An antibody Fv against an Enterococcus DUF1643 protein

The starting design is an antibody Fv that sits, mostly by its heavy chain, on a DUF1643 domain-containing protein from Enterococcus. All structures and binding outcomes here are computed, not measured. Numbering is sequential along each chain.

Target: MIEKKLEIVKTEIWRDSETRTHRYVFRREWESAKKDEKTGPLAVVITIRPSDIEPFTTDLTLFLIEQNIRKLGNYSGFLAVNLFSSTELTTASSYASKGTDENTMETLSTALSQKGVKTIIFAVGSVINSNTTAIEQTKTIYNLLNAKQKKMTKVLTDPNTGSWSHPLNPTCRKSWKLADIDPQLFEQLLPE

Starting design: VH: EVQLVESGAEVKKPGSSVKVSCMASGGSLSDYLVSWVRQAPGQGLEWMGGIIELSGFTNYAQKFQGRVTITADASTSTVYMELSSLRSEDTAVYYCARDSLLFSSGGYYIALGVWGQGTTVTVSS VL: QSALTQPASLSGSPGQSITISCSGSSSDIGNYYDLSWYQQHPGKAPKLIIYDVSKRPSGVSDRLSGSKSGTTASLTISGLQAEDEADYYCSSELNSGYLVFGGGTKLTVL

Modelled complex:
Amino acid sequence: MIEKKLEIVKTEIWRDSETRTHRYVFRREWESAKKDEKTGPLAVVITIRPSDIEPFTTDLTLFLIEQNIRKLGNYSGFLAVNLFSSTELTTASSYASKGTDENTMETLSTALSQKGVKTIIFAVGSVINSNTTAIEQTKTIYNLLNAKQKKMTKVLTDPNTGSWSHPLNPTCRKSWKLADIDPQLFEQLLPE
Amino acid sequence: EVQLVESGAEVKKPGSSVKVSCMASGGSLSDYLVSWVRQAPGQGLEWMGGIIELSGFTNYAQKFQGRVTITADASTSTVYMELSSLRSEDTAVYYCARDSLLFSSGGYYIALGVWGQGTTVTVSS
Amino acid sequence: QSALTQPASLSGSPGQSITISCSGSSSDIGNYYDLSWYQQHPGKAPKLIIYDVSKRPSGVSDRLSGSKSGTTASLTISGLQAEDEADYYCSSELNSGYLVFGGGTKLTVL
């Protein structure tokens, strides 16, 4: 016996039109099983940096985000956003000088406020323990959130250690474990 | 097509350390798990650990925990493995290998599709 | 001591089919969900020949096939040729993020 299923998927990319060296948002939605046409619920997933600016090309990180958001089962789409929007970063030392542009924080704020957003997931990995620029950017983004948005926050964690994790990490590729963010942790993350 | 080239053979004394490099050409290592796998003479393959430079992820086999350190330099597309407190039983060929990025498998599982040529490390007094 | 158990050696004649098994060894590590197989000729690096239990990378002969039943995976080589004489290793993830190799199987073609 053969079963056929149809799915309609909408994909939207927000990028810098002048240089095309920044990707701010990758948004993907799959059609609700019901004809109810309501937007959401959506997850915003914050990662480190994009790898490609081509409008509809899926890299491994975006692939893993989609697969795991679908497995959680409570969402009809996601928005992938980043600490740094530049597609041209080759080392962590360039984050401060070239990681963001004048549109990065505005587009992040707009993405976080999109209709239907239910959850905001920090999936930035362990670089926040060692990279001062990444720590500062993570704090800046968290402090942009209003009280309602802060109640929506989760962190992707390593199931074995509880450490902050990233979609590419092997311990998180198969399934996601989300935890509440302890606000006191941001106050304890001081650059040396 | 990505190729991995490892540093040359090494002869070391017991108690010293060795640092082996693995450089990619034709592609990036930043977004991929890069593993180190060793093979003692006449023995099987033994996974030592791996790194993803982008995310800061590292993981080490329990047998090597405390003696092995894996690092990366994205600007040169190079990954390093350092093994300290060398013993005669650490004599082996040391391979670096990169995950194949096989979307058809869902991207969930490690499959090492690109391998370096191997670096022979000999530990003798 | 390996979490994945393989026979140490197998032999076959040209033209025959042979199957190499790979089994989980305990309840702590019996959750092998994606098994890979590697072929290694003497003096060479391992080569990935099977991933995701049964899929072949580009350039790998369709004489090589993989399957799984329960905690046991199998690599089958049909129509044995001299070039198939090599060591074969299964590999899987233990507890997510830890890669494990089987002990290896030396295949001799007589």
């Amino acid at each position: 016996m053969i079963e056929k299923k149809l799915e309609i998927v909408k994909t939207e990319i927000w990028r810098d039109s002048e240089t095309r060296t920044h990707r701010y948002v990758f948004r993907r939605e799959w059609e609700s099983a019901k004809k109810d046409e309501k937007t959401g619920p959506l997850a915003v997933v914050i990662t480190i940096r994009p790898s490609d600016i081509e409008p509809f090309t899926t890299d491994l990180t975006l692939f893993l985000i989609e697969q795991n958001i679908r497995k959680l089962g409570n969402y009809s789409g996601f928005l992938a956003v980043n600490l740094f929007s530049s597609t041209e970063l080759t080392t962590a030392s360039s984050y401060a000088s070239k990681g963001t542009d004048e549109n990065t924080m505005e587009t992040l704020s707009t993405a976080l406020s999109q209709k239907g957003v239910k959850t905001i997931i920090f999936a930035v990995g362990s670089v926040i323990n060692s990279n001062t620029t990444a720590i500062e950017q993570t704090k800046t983004i968290y402090n942009l959130l209003n009280a309602k948005q802060k109640k929506m926050t989760k962190v992707l964690t390593d199931p074995n250690t509880g450490s902050w994790s990233h979609p590419l990490n092997p311990t998180c590729r198969k399934s996601w474990k989300l935890a509440d963010i302890d606000p006191q942790l941001f106050e304890q993350l001081l650059p040396e | 097509e990505v190729q991995l080239v490892e540093s040359g053979a090494e002869v070391k004394k017991p108690g010293s350390s060795v640092k082996v490099s693995c450089m990619a050409s034709g592609g990036s290592l930043s977004d991929y798990l890069v593993s180190w796998v060793r093979q003692a003479p006449g023995q099987g393959l033994e996974w030592m650990g791996g790194i993803i430079e982008l995310s800061g992820f590292t993981n080490y086999a329990q047998k090597f925990q405390g003696r092995v350190t894996i690092t990366a330099d994205a600007s040169t597309s190079t990954v390093y493995m350092e093994l300290s407190s060398l013993r005669s039983e650490d004599t082996a060929v040391y391979y670096c290998a990169r995950d194949s990025l096989l979307f058809s498998s869902g991207g969930y599982y490690i499959a090492l599709g690109v391998w370096g040529q191997g670096t022979t490390v000999t530990v003798s007094s | 001591q390996s979490a994945l158990t393989q026979p140490a050696s197998l032999s076959g004649s040209p033209g025959q089919s042979i199957t190499i098994s790979c089994s989980g060894s305990s309840s702590d590590i019996g959750n092998y969900y994606d098994l890979s197989w590697y072929q290694q000729h003497p003096g060479k690096a391992p080569k990935l020949i099977i991933y995701d239990v049964s899929k072949r990378p580009s350039g790998v002969s369709d004489r090589l096939s993989g399957s799984k039943s329960g905690t046991t995976a199998s690599l089958t080589i049909s129509g044995l040729q001299a070039e198939d004489e090599a060591d074969y290793y299964c590999s899987s993830e233990l507890n997510s993020g830890y890669l494990v190799f089987g002990g290896g199987t030396k295949l001799t073609v007589l």

In CDR-H2, heavy-chain L54 rests on target I48 and R49, while heavy-chain S55 and G56 hydrogen-bond to target S126. Heavy-chain L33, F57 and I110 gather around target P170, whose backbone hydrogen-bonds to light-chain S96. In CDR-H3, heavy-chain L101, F103 and Y108 cover the target's helical L60, F63 and L64, and heavy-chain D99 forms a salt bridge with target R173.

Round 1. Given heavy-chain F57Y, the variant is expected to bind better than the starting design. Both rings lie against target N169 and P170. Tyrosine adds a hydroxyl that may suit this partly polar loop, but the contacts do not explain the gain. The mutation is carried forward.

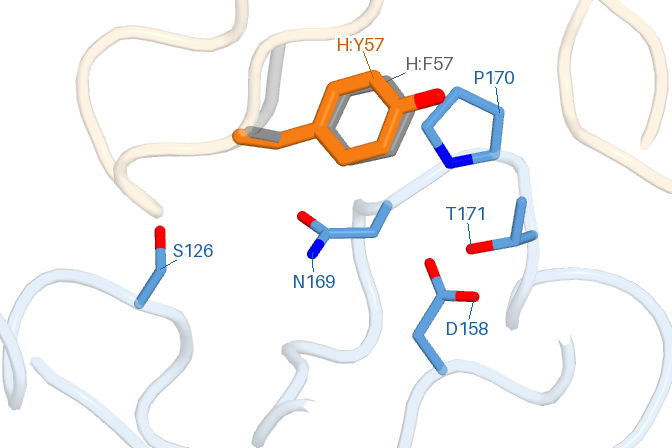
Heavy-chain F57Y with target S126, D158, N169, P170 and T171, the old side chain in gray, the new in orange and the target in blue. Dashes in these pictures mark polar contacts in a single prediction; the description keeps to bonds found in a majority of the models.

Round 2. Heavy-chain Y109E/A111G is predicted to leave binding about as it is. Heavy-chain Y109 leans on target K174, whereas the glutamate finds no lasting partner despite its complementary charge. Heavy-chain position 111 has none before or after. Heavy-chain Y108 trades target Q67 and K174 for F63, and heavy-chain I110 leaves target P170, suggesting some latitude in how CDR-H3 lies. Neither mutation is kept.

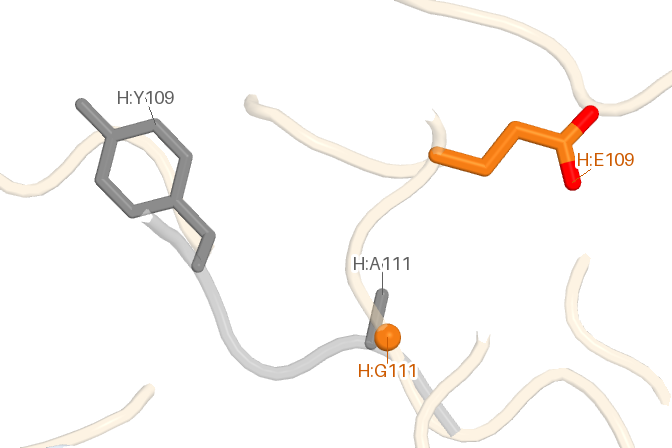
Heavy-chain Y109E/A111G, with the old binder laid onto the new pose and no target residue near enough to draw.

Round 3. When heavy-chain F103L and light-chain Y32L are modeled, the stability of the complex is essentially unaffected. Heavy-chain L103 keeps the phenylalanine's contacts with target L60 and F63 and adds D59, so an aliphatic side chain seems adequate on this hydrophobic patch. The light-chain mutation gives up only a glancing contact with target K174. The best design so far stands.

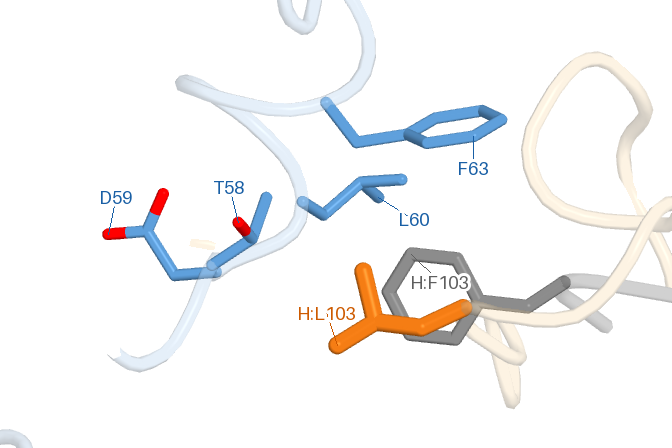
Heavy-chain F103L with target T58, D59, L60 and F63.

Round 4. Grafting heavy-chain I52M/S55N/L101E/Y109E onto the best design so far greatly loosens its predicted grip. The variant cannot be placed reliably, so only the old contacts offer clues. Heavy-chain I52, L101 and Y109 touch target L168, L60 and K174 respectively, and heavy-chain S55 fits among target S126, H166 and N169. A carboxylate against a leucine is a plausible cost, as is crowding from the asparagine, but the effects cannot be separated. The set is dropped.

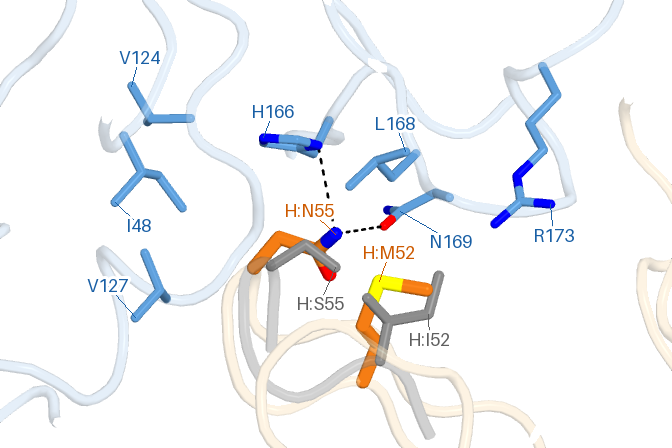
Heavy-chain I52M/S55N with target I48, V124, V127, H166, L168, N169 and R173.

Round 5. The light-chain Y33D variant is predicted to bind about as tightly as the best design so far. Neither side chain at this CDR-L1 position stays in contact with the target, which probably explains why swapping a ring for a charge matters so little. It is not adopted.

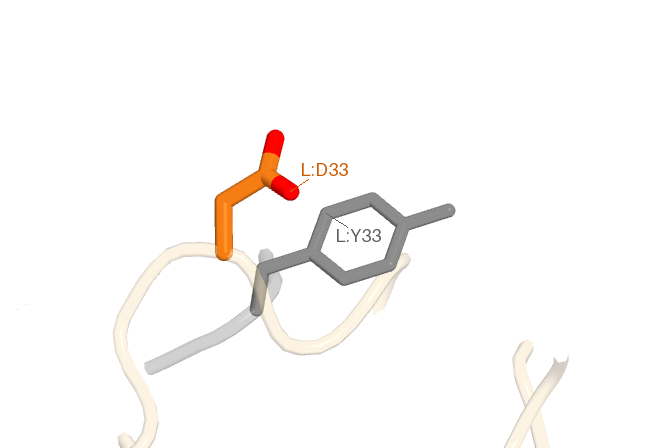
Light-chain Y33D, with no target residue close enough to draw.

Round 6. With light-chain Y32E, modeled engagement of the target persists roughly unchanged. The tyrosine only grazes target K174, and the glutamate does the same without forming a salt bridge. Elsewhere, heavy-chain Y108 picks up target F63. Merely placing an acid near the lysine appears to add little, and the mutation is left behind.

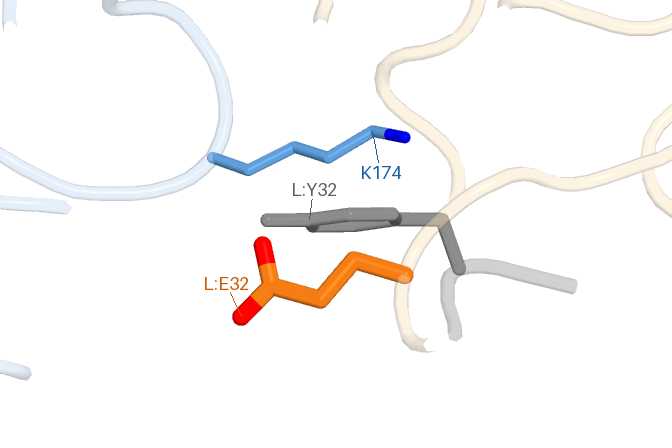
Light-chain Y32E with target K174.

Round 7. Given heavy-chain Y57K/Y108P and light-chain Y32R/D34S, the variant is expected to fall far short of the best design so far in binding. No dependable pose emerges. The mutations remove the heavy-chain Y57 ring from target N169 and P170, along with heavy-chain Y108, which spans target L64, Q67, R173 and K174 and hydrogen-bonds to K71. Both original light-chain residues just brush target K174. Lost aromatic packing, a proline constraining CDR-H3 and an arginine near that lysine could all contribute. The variant is discarded.

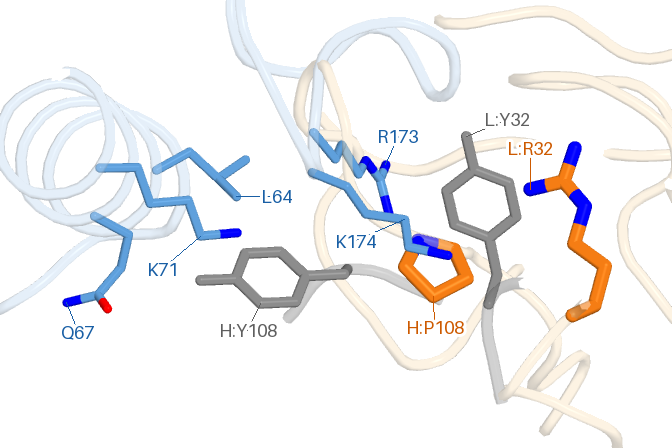
Heavy-chain Y108P and light-chain Y32R laid onto the earlier pose, with target L64, Q67, K71, R173 and K174.

Round 8. The predicted effect of heavy-chain F103W is to weaken binding. Phenylalanine reaches target L60 and F63, but tryptophan keeps only F63. Heavy-chain Y108 also moves onto target L60 and F63 and away from Q67, R173 and K174. Since leucine is tolerated in round 3, the likely problem is the bulk of the indole, which may rearrange its neighbors. The phenylalanine stays.

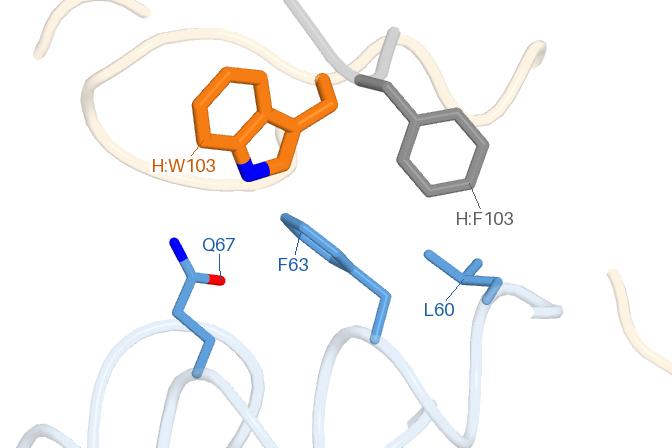
Heavy-chain F103W with target L60, F63 and Q67.

Round 9. When heavy-chain S55K/G56D is modeled, the complex is severely destabilized. Both original residues make backbone hydrogen bonds with target S126, and the serine also touches target H166 and hydrogen-bonds to N169. The variant has no trustworthy placement. This stretch of CDR-H2 may lie too close to the target for larger, charged side chains, or may need glycine's backbone freedom. Neither mutation is retained.

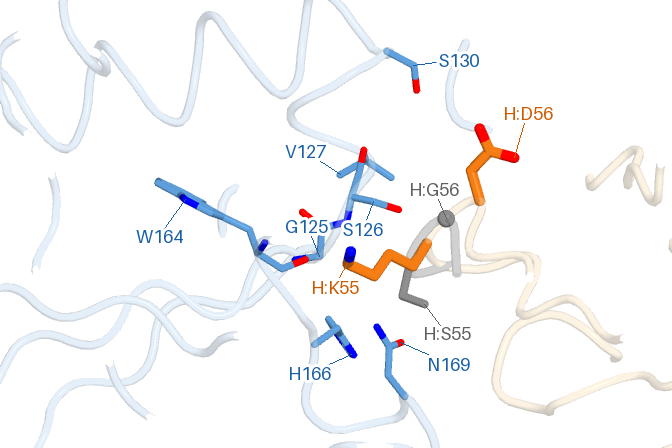
Heavy-chain S55K/G56D laid onto the earlier pose, with target G125, S126, V127, S130, W164, H166 and N169.

Round 10. Adding heavy-chain D99N/Y108I to the best design so far loosens its predicted grip. The neutral asparagine loses the salt bridge and scarcely reaches target R173. The isoleucine settles on target L60, F63 and L64, giving up the tyrosine's contacts with target Q67, K71, R173 and K174. Heavy-chain L54 gains target L168, while heavy-chain L33 and F103 lose target P170 and L60 respectively. The new hydrophobic packing apparently does not repay these losses, though either mutation could be responsible. Both are dropped.

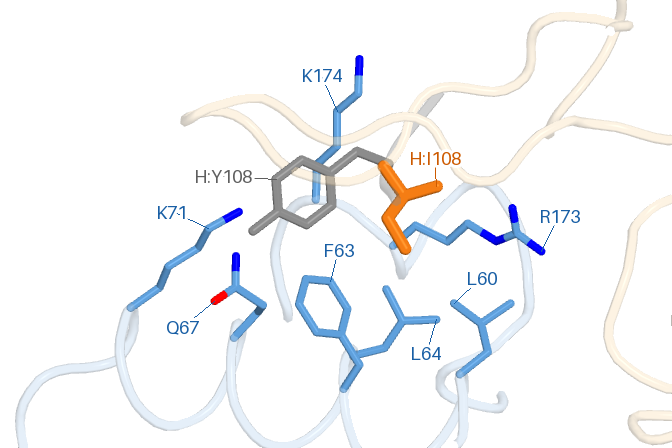
Heavy-chain Y108I with target L60, F63, L64, Q67, K71, R173 and K174.

Round 11. With heavy-chain D31G/I52P/Y57R/Y108S, computed engagement of the target wanes sharply. Heavy-chain D31 only skims target S51 and L168, but the other mutations take an isoleucine off target L168, a ring off P170 and another ring off L64 and its polar neighbors. The new pose is too uncertain to interpret. Lost packing and a proline in CDR-H2 are reasonable suspects, and the set is not kept.

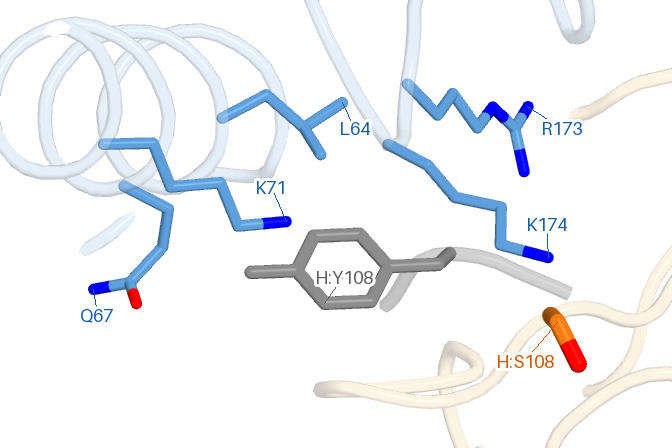
Heavy-chain Y108S laid onto the earlier pose, with target L64, Q67, K71, R173 and K174.

Round 12. The variant with heavy-chain D31E/S55A/L101F and light-chain N95R is predicted to bind more tightly than the best design so far. The pose shifts. Heavy-chain E31, a methylene longer than aspartate, now nestles against target S51, D59, L60 and L168. It hydrogen-bonds to target S51 and T61 and to the backbone of L60 and T61, which may offset the like charge of target D59 nearby. Heavy-chain A55 gives up the serine's hydrogen bonds and sits on target H166 and L168. Heavy-chain F101 extends beyond target L60 to L64 and R173. Light-chain R95 makes a backbone hydrogen bond with target N160, which the asparagine hardly reached.

Elsewhere, heavy-chain Y32, I52 and L54 gain target L60, P170 and S51 respectively, while heavy-chain L33, F103 and Y108 lose target P170, L60 and Q67. No single mutation can take the credit, and all four are carried forward.

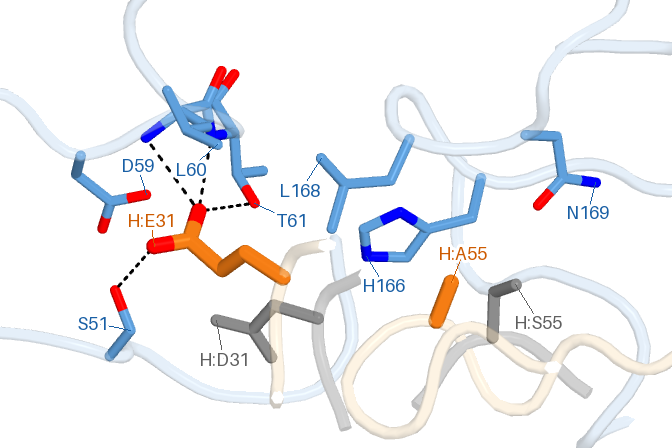
Heavy-chain D31E/S55A with target S51, D59, L60, T61, H166, L168 and N169.

Round 13. Given heavy-chain L54R/Y57P/F101M/I110D, the variant is expected to bind far more weakly than the best design so far. It finds no convincing pose. Arginine replaces a leucine lying on target R49, S51 and L168, where it could be repelled by target R49. Proline and aspartate replace side chains that cover target P170, and methionine removes the ring from target L60, L64 and R173. Any of these could hurt, and none is kept.

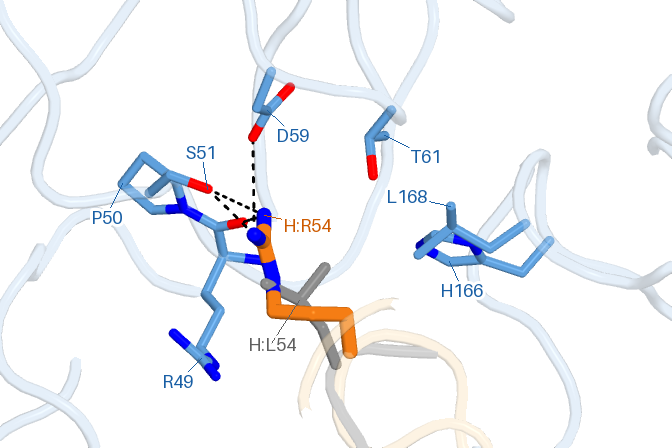
Heavy-chain L54R with target R49, P50, S51, D59, T61, H166 and L168.

Round 14. Heavy-chain Y32F/L54I leaves predicted binding much as it is. Either ring rests on target L60, so the hydroxyl seems dispensable. The isoleucine keeps target R49 and S51 but loses L168, suggesting some tolerance for a differently branched hydrophobic side chain. The best design so far is unchanged.

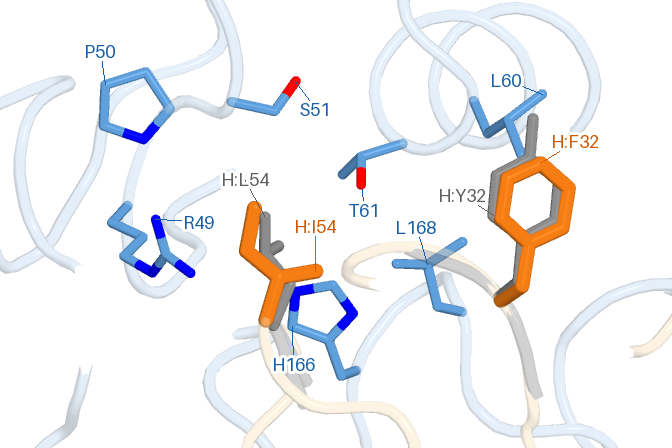
Heavy-chain Y32F/L54I with target R49, P50, S51, L60, T61, H166 and L168.

Round 15. When heavy-chain D99E/A111G is modeled, the complex is stabilized. Glutamate preserves the salt bridge with target R173, and the glycine, like the alanine, has no stable target contact. Heavy-chain Y109 and I110 leave target K174 and P170 respectively, so the contacts show no obvious gain. A longer acid and a more flexible loop may ease the salt bridge's geometry. Heavy-chain A111G also appears in the neutral round 2, but neither mutation is tested alone. Both are kept.

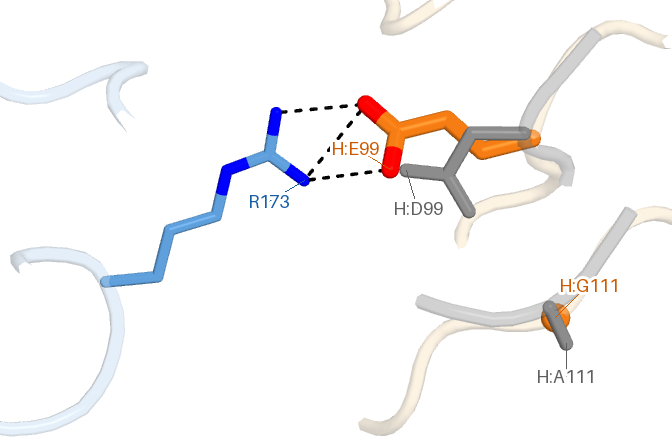
Heavy-chain D99E/A111G with target R173.

The best design overall carries heavy-chain D31E/S55A/F57Y/D99E/L101F/A111G and light-chain N95R. It is predicted to bind far better than the start, with a confidently modeled interface.

Final design: VH: EVQLVESGAEVKKPGSSVKVSCMASGGSLSEYLVSWVRQAPGQGLEWMGGIIELAGYTNYAQKFQGRVTITADASTSTVYMELSSLRSEDTAVYYCARESFLFSSGGYYIGLGVWGQGTTVTVSS VL: QSALTQPASLSGSPGQSITISCSGSSSDIGNYYDLSWYQQHPGKAPKLIIYDVSKRPSGVSDRLSGSKSGTTASLTISGLQAEDEADYYCSSELRSGYLVFGGGTKLTVL

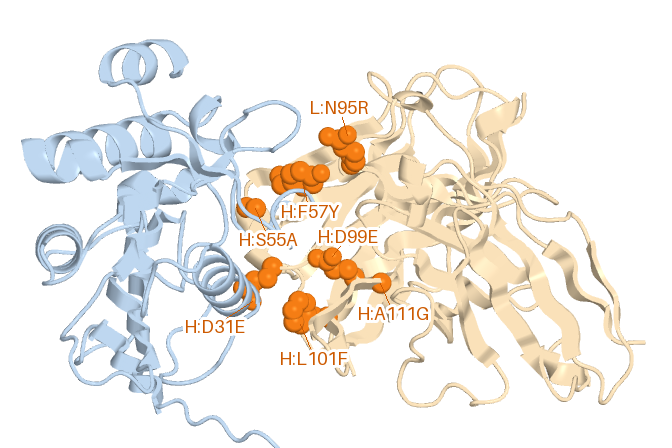
The whole final complex, with the target in pale blue, the binder in pale orange and side chains that differ from the start as orange spheres.

The predictions favor hydrophobic cover for target L60, F63 and L64, supplied by rings at heavy-chain 32, 101 and 108 and by phenylalanine or leucine at heavy-chain 103. Along the target loop from H166 to P170, they favor heavy-chain I52 and Y57 and a small residue at heavy-chain 55, with heavy-chain G56 beside target S126. Leucine or isoleucine suits heavy-chain 54.

Around this packing, the favored design pairs heavy-chain E99 with target R173, heavy-chain E53 with target R49, and light-chain D34 with target K174. Heavy-chain E31 hydrogen-bonds at target L60 and T61, and light-chain R95 at target N160. The predictions disfavor tryptophan at heavy-chain 103. On the less certain evidence of combined mutations, they also disfavor neutralizing heavy-chain 99, removing the ring at heavy-chain 57 or 108, and putting prolines or charges in place of the small or hydrophobic contact residues of CDR-H2 and CDR-H3.